The target was CyaY, a bacterial iron-sulfur cluster assembly protein. The site lay across its beta-sheet face and adjoining loops, and the starting design was a 66-residue minibinder with two helices and a basic N-terminal tail. All structures and binding effects here were predicted, not measured.

Target sequence: MNSHALDDSRYHTLADATFARIEQRLDDADLDFEVSGGVLTIEMDDGSKIILNRQPPVHEIWLAAKSGGFHFAWDGERWFSKRESASLDELLHRCIRLQGGPELGAP

Starting binder: MEEKKKKKRRRRRRENPSKEEKIKLIMDILEVAPDLLERFKENGDPEDLETIIQFIIIILKLLEQQ

The two are predicted to dock like this:
Amino acid sequence: MNSHALDDSRYHTLADATFARIEQRLDDADLDFEVSGGVLTIEMDDGSKIILNRQPPVHEIWLAAKSGGFHFAWDGERWFSKRESASLDELLHRCIRLQGGPELGAP
Amino acid sequence: MEEKKKKKRRRRRRENPSKEEKIKLIMDILEVAPDLLERFKENGDPEDLETIIQFIIIILKLLEQQ
Repeated sequence: MNSHALDDSRYHTLADATFARIEQRLDDADLDFEVSGGVLTIEMDDGSKIILNRQPPVHEIWLAAKSGGFHFAWDGERWFSKRESASLDELLHRCIRLQGGPELGAP
Repeated sequence: MEEKKKKKRRRRRRENPSKEEKIKLIMDILEVAPDLLERFKENGDPEDLETIIQFIIIILKLLEQQ
């Protein structure tokens, strides 16, 4: 009913945990990235970028890549895109691979 | 190749990014924006345009921080 009923505090806790986990996966894959102003930028070997940022007003996480812009909401279990029928983790991995990056290890 | 010294790759959590960091972030955003525009031109998907609009908002916020 109210998928945006997640309060701001819980949204930020979930988003922070998610970003920390993603940063660890990128580091384990030896990918270059930078976090500045709450925005995570992944620098691919081919010079392209993938950008991940929080969207607090709608309690989402947004991903921007060559493949497009993708919006994810917490569904109680994971950050999910209804448009793509895919989770943030799945789509981030797919975007990395399409832009010449490595396989990410299982979490 | 040398290796892996396990060094941190710019994992700085800065509450107030420096001017240099702000400029780099703006430039990184501007490097992705053309791909989103091209996707929007090809597909007409509102999410691609919404993402571009949010990028503009992020840039404006960065320019406002003193």

## Round 1: helix 1

The first replacements were p.Glu31Pro/p.Val32Tyr/p.Leu36Lys. Binder Glu31 had formed a salt bridge with target Lys49, Val32 had rested against Lys49, Ile51 and Ala64, and Leu36 had covered Gly68. Predicted binding worsened sharply, and the starting design remained the current lead.

The variant could not be placed reliably on the target. Proline can break a helix, tyrosine may have crowded the sheet, and lysine is costly to bury, but their effects were not separated.

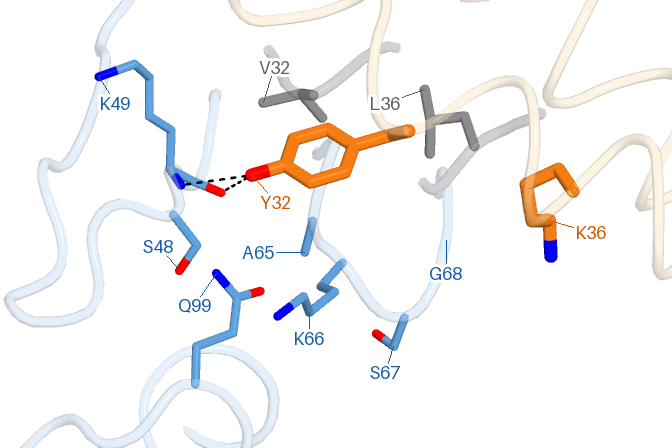
Binder p.Val32Tyr/p.Leu36Lys near target Lys49 and Gly68, with old side chains gray, new ones orange and target residues blue. Here and below, any dashes link polar atoms that lie close in one sampled model; the text goes by what most predictions agree on, which may be fewer bonds.

## Round 2: positions 36 and 39

With p.Leu36Trp/p.Arg39Lys, helix 1 changed where Leu36 had met target Gly68 and Arg39 had lain against Ser67 and Gly68, hydrogen-bonding to the Ser67 backbone. Afterward, the binder was predicted to hold on far more loosely than the current lead.

Trp36 reached target Ala64, Ala65 and Gly68, hydrogen-bonding to the Ala65 backbone, and Lys39 kept the Ser67 bond. However, binder Lys24 lost its salt bridge to target Glu34, and binder Asp28 left Thr41. The bulky indole may have changed how the helix sat.

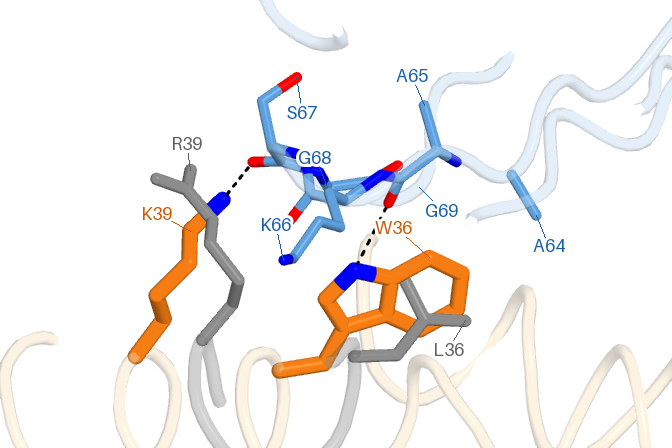
Binder p.Leu36Trp/p.Arg39Lys beside target Ala64 through Gly69.

## Round 3: tail and helix 1

In p.Lys8Tyr/p.Arg39Ala, the binder exchanged a tail lysine with no steady partner and the arginine touching target Ser67 and Gly68. All told, the variant was predicted to bind more strongly, and it became the current lead.

Tyr8 found no partner, and Ala39 only grazed that loop, so the hydrogen bond appeared dispensable. Alanine may have stabilized the helix, although neither replacement was tested alone.

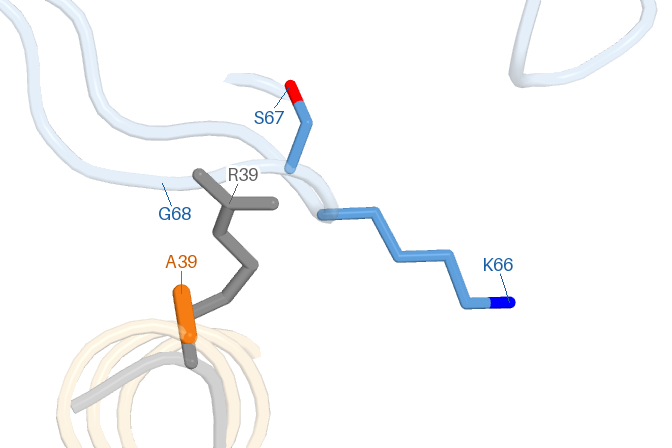
Binder p.Arg39Ala beside target Lys66, Ser67 and Gly68.

## Round 4: tail charges

Next came p.Lys4Tyr/p.Lys7Gln/p.Arg12Phe. In the tail, Lys4 had touched target Asp30, while Lys7 and Arg12 had formed salt bridges with Asp32 and Glu23. Computed binding held about level, and the replacements were not kept.

None of the new residues made a lasting contact, suggesting that those exposed charge pairs had contributed little.

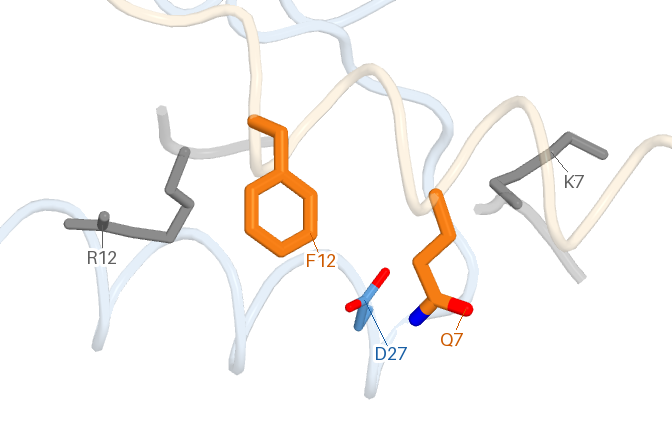
Binder p.Lys7Gln/p.Arg12Phe near target Asp27, with the old binder overlaid on the new pose.

## Round 5: tail and connecting loop

The pair p.Arg11Leu/p.Asp45Trp replaced tail Arg11, by then only brushing target Val35, and Asp45, which sat between the helices in a salt bridge with target Arg83. After this, the binder's modelled grip was far looser than the current lead's.

No dependable bound arrangement emerged. Trading a charge partner of Arg83 for a bulky ring was a plausible cause, though Leu11 could have contributed.

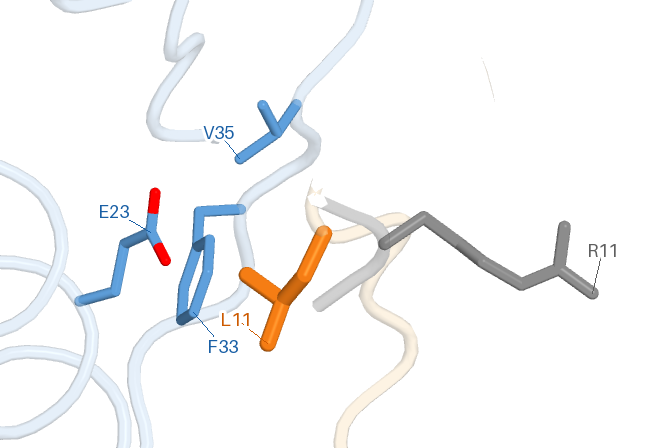
Binder p.Arg11Leu near target Glu23, Phe33 and Val35.

## Round 6: adjacent arginines

The tail replacements p.Arg10His/p.Arg11Lys changed residues that had skimmed target Phe33 and Val35, respectively. Overall, the variant was expected to bind much like the current lead, which stayed.

His10 hydrogen-bonded to target Asp27 and leaned on Phe33, while Lys11 made only glancing contacts. Ordering a flexible tail may have cost as much as these contacts returned.

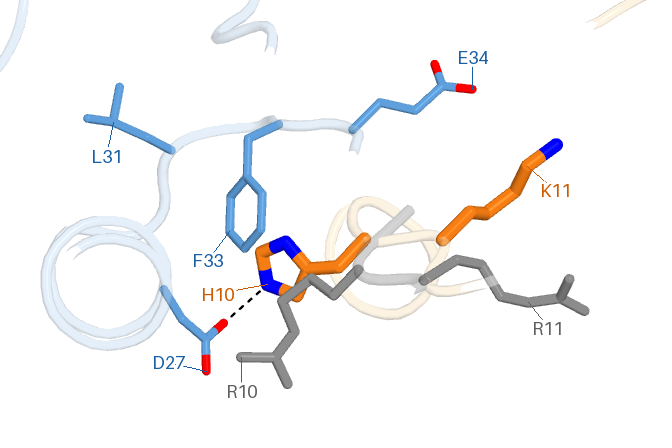
Binder p.Arg10His/p.Arg11Lys near target Asp27 and Phe33, with the old binder overlaid on the new pose.

## Round 7: tail and helix 2

Before p.Arg11Pro/p.Gln54Ser, tail Arg11 had grazed target Val35, and Gln54 in helix 2 had rested on target Gln55 and Trp62, hydrogen-bonding to the former. Predicted binding improved, and both replacements were carried forward.

Pro11 had no steady contact. Ser54 kept only Trp62, while binder Glu47 gained a backbone hydrogen bond to target His71. The smaller serine may have let helix 2 settle, or proline may have restrained the tail.

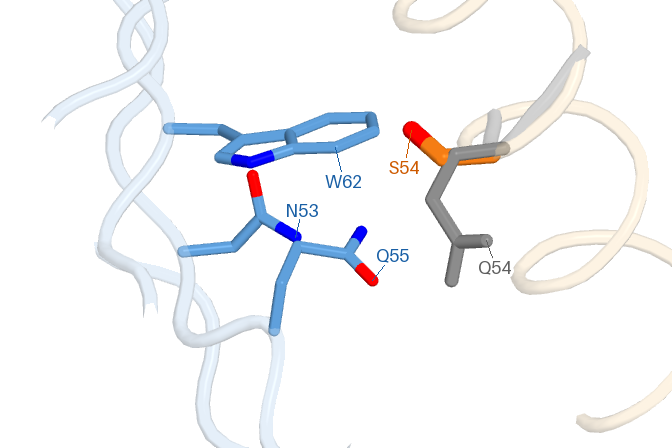
Binder p.Gln54Ser beside target Asn53, Gln55 and Trp62.

## Round 8: along the tail

Of the residues changed by p.Lys5Phe/p.Arg10Gly/p.Arg13Lys, only Arg13 had engaged the target, pairing with Glu23 near the like-charged Arg54. Afterward, the binder was predicted to hold on about as tightly as the current lead, which was retained.

None of the new residues engaged steadily. Losing an attraction and a repulsion together may have evened out.

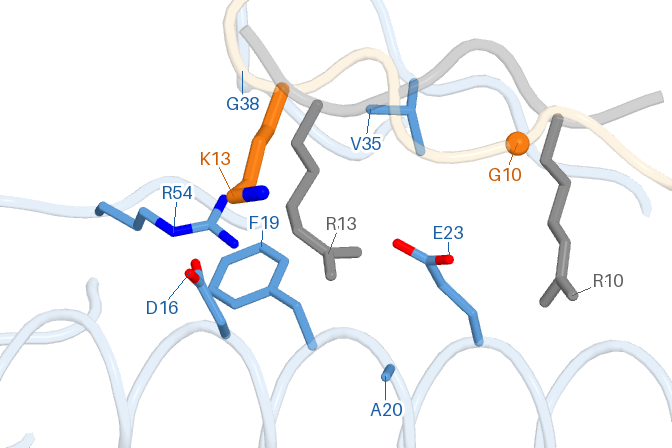
Binder p.Arg10Gly/p.Arg13Lys near target Glu23, Val35 and Arg54.

## Round 9: positions 13 and 47

The pair p.Arg13Asn/p.Glu47Asp removed the same tail arginine and shortened a helix 2 acid that had contacted target His71 and Arg83. On balance, the variant bound no differently in the predictions and was set aside.

Asn13 brushed target Gly37 and Gly38. Asp47 lost the backbone hydrogen bond but still touched His71 and paired with Arg83, suggesting that charge mattered more than length.

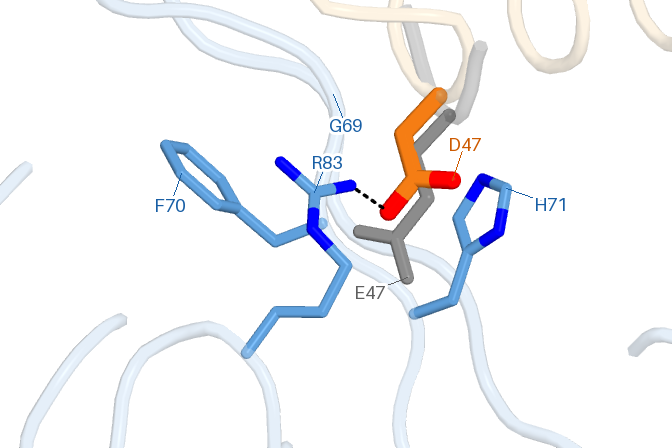
Binder p.Glu47Asp beside target His71 and Arg83.

## Round 10: middle of helix 1

With p.Asp28Ala/p.Val32Gly, two binder side chains shrank. Asp28 had touched target Thr41 and paired with Lys49, and Val32 had covered Lys49, Ile51 and Ala64. Modelled binding worsened greatly.

Ala28 kept the packing without the salt bridge, Gly32 made no steady contact, and binder Lys24 lost its bridge to target Glu43. Uncovering the hydrophobic patch, removing a charge pair and loosening the helix with glycine could all have contributed.

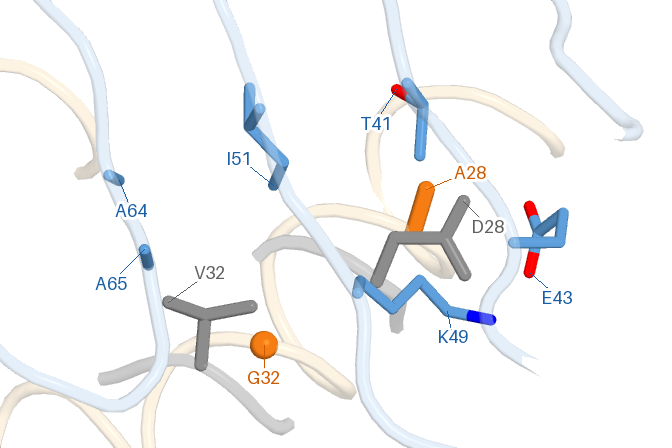
Binder p.Asp28Ala/p.Val32Gly over target Thr41, Lys49, Ile51 and Ala64.

## Round 11: positions 13 and 25

In p.Arg13Val/p.Leu25Tyr, the tail's partner for target Glu23 changed along with the helix 1 leucine resting on target Val39. Afterward, the binder was expected to hold on much more loosely than the current lead.

Val13 made only faint contacts, while Tyr25 kept Val39 and added a hydrogen bond to target Asn53. The contacts did not explain the drop. Since position 13 had tolerated other replacements, tyrosine's bulk was the likelier cause.

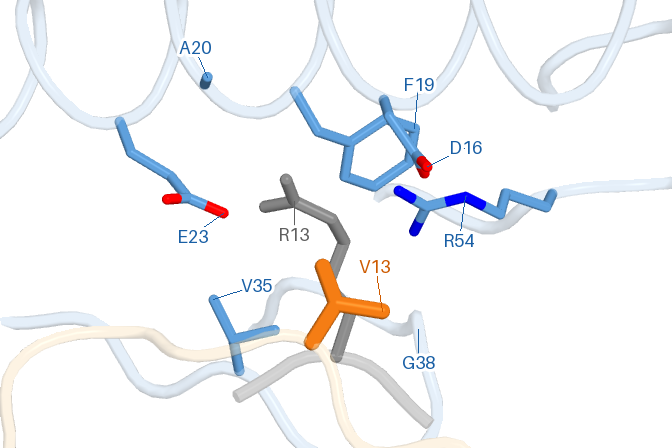
Binder p.Arg13Val near target Glu23, Val35 and Gly38.

## Round 12: tail and both helices

The set p.Arg14Glu/p.Asp28Tyr/p.Glu47Thr replaced a tail arginine near target Arg54 and the acids paired with target Lys49 and Arg83. All told, the variant was predicted to bind far more weakly.

Glu14 scarcely reached Arg54. Tyr28 and Thr47 hydrogen-bonded to target Glu34 and Arg83, respectively, but both salt bridges disappeared, as did that between binder Lys24 and target Glu43. Neutral hydrogen bonds probably compensated poorly for the charge pairs.

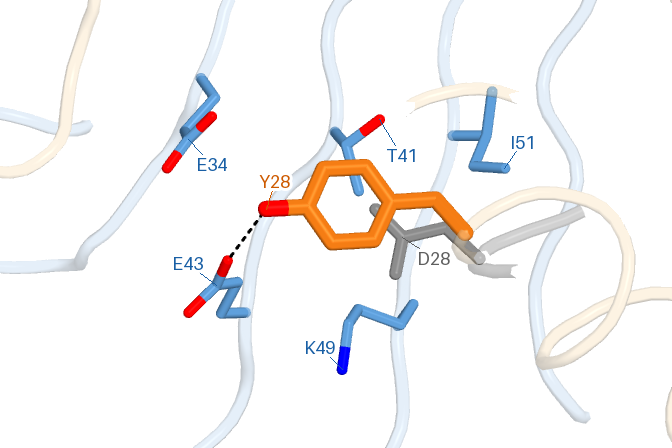
Binder p.Asp28Tyr among target Glu34, Thr41, Glu43 and Lys49.

## Round 13: both ends of the tail

Before p.Lys5Tyr/p.Lys6Arg/p.Pro17Met, binder Lys5 had lacked a steady partner, Lys6 had grazed target Asp32, and Pro17, just ahead of helix 1, had touched Gly37. Computed binding improved, making this variant the current lead.

Tyr5 and Arg6 made no lasting contact, whereas Met17 lay across target Ser36 and Gly37. Its longer, flexible side chain may have covered that edge better, though its effect was not isolated.

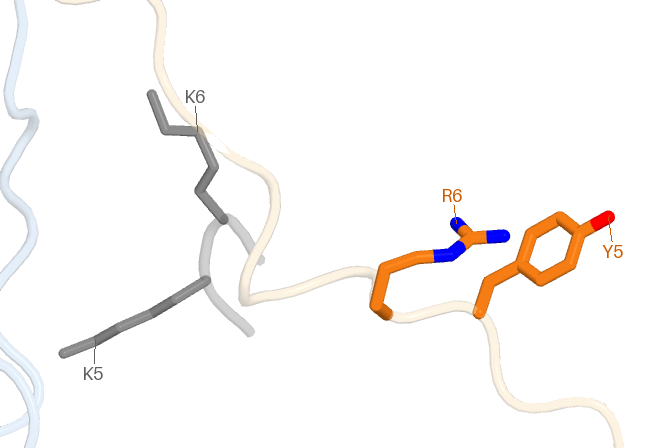
Binder p.Lys5Tyr/p.Lys6Arg, with the old binder overlaid on the new pose and no target residue near enough to draw.

## Round 14: charge reversals

The pair p.Arg12Asp/p.Glu42Arg reversed charges in the tail and helix 1, at positions without steady target contacts. Afterward, the binder's predicted hold roughly matched that of the current lead, which stayed.

Asp12 skimmed target Gly37 and Gly38, and Arg42 brushed Lys66 and Ser67. Both were probably too peripheral to matter.

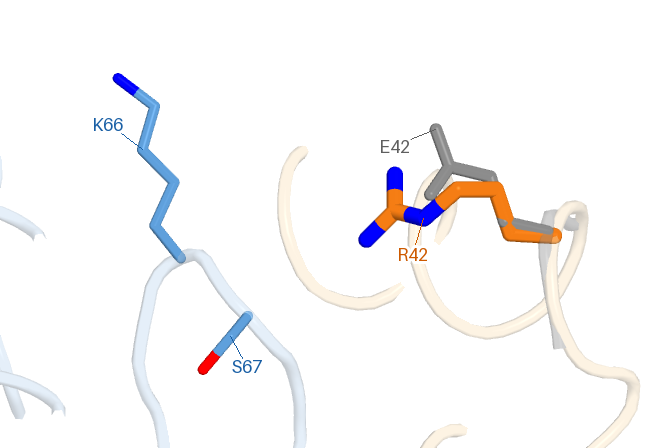
Binder p.Glu42Arg near target Lys66 and Ser67.

## Round 15: an aspartate in each helix

With p.Asp28Ala/p.Asp48Leu, the binder exchanged a partner of target Lys49 and a helix 2 residue hydrogen-bonded to the target's Gly69 backbone. Overall, the variant was predicted to bind more weakly.

Leu48 settled against target Ala64, Gly68 and Gly69, but the binder shifted. Ala28 only grazed target Ser36, Met17 lost its contacts, and Lys24 parted from target Glu34. One or both aspartates had probably helped align the helices.

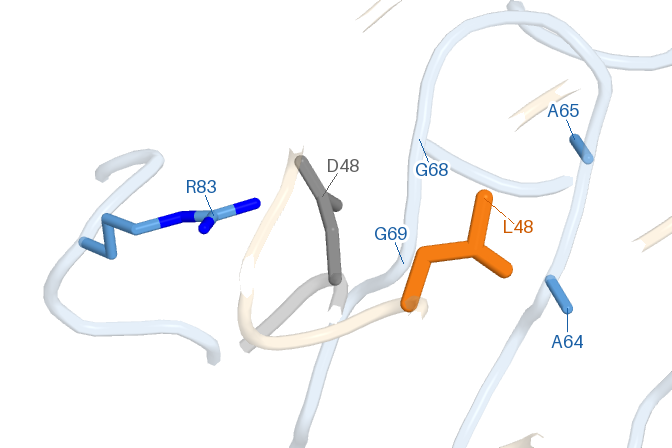
Binder p.Asp48Leu beside target Ala64, Gly68 and Gly69.

## Round 16: positions 10 and 42

The replacements p.Arg10Gly/p.Glu42Arg changed tail and helix 1 residues that had lacked steady partners. Predicted binding held, and neither was kept.

Gly10 and binder Tyr8 formed backbone-to-backbone hydrogen bonds with target Val35 and Phe33, while Arg42 again brushed Lys66 and Ser67. This strand-like pairing may only have repaid the cost of immobilizing the tail.

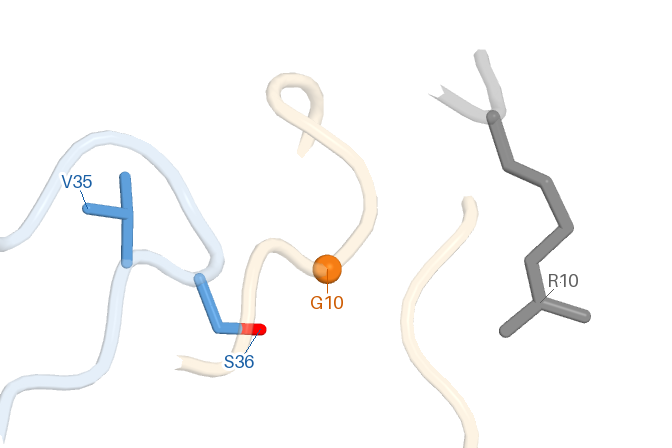
Binder p.Arg10Gly near target Val35 and Ser36, with the old binder overlaid on the new pose.

## What the predictions favored

The best design came from round 13 and carried p.Lys5Tyr/p.Lys6Arg/p.Lys8Tyr/p.Arg11Pro/p.Pro17Met/p.Arg39Ala/p.Gln54Ser. It had a confidently modelled interface and was predicted to bind far better than the start.

Final binder: MEEKYRKYRRPRRRENMSKEEKIKLIMDILEVAPDLLEAFKENGDPEDLETIISFIIIILKLLEQQ

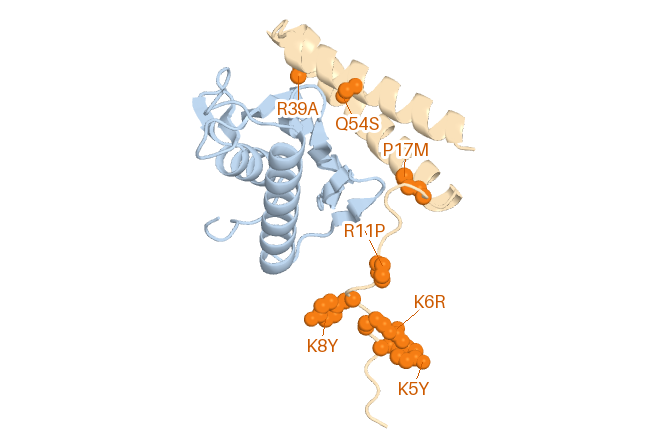
The final complex, with the target pale blue, the binder pale orange and side chains changed from the start as orange spheres.

The predictions favored moderately sized hydrophobic residues against the sheet: binder Leu25 on target Val39, Val32 on Ile51 and Ala64, and Leu36 on Ala64 and Gly68. Binder Phe55 shared that patch but was never varied. Around this core they favored matched charges, with binder Lys24 facing target Glu34 and Glu43, Asp28 and Glu31 facing Lys49, and acids at 45 and 47 facing Arg83, plus Asp48 bonded to the Gly69 backbone.

Small residues at binder positions 39 and 54 and methionine at 17 accompanied the predicted gains, while most tail contacts seemed expendable. Because replacements always came in groups, these preferences remained inferences. The predictions argued against large aromatics at 25, 32 or 36, proline or glycine within helix 1, and removal of the interface acids, even when a replacement offered new contacts.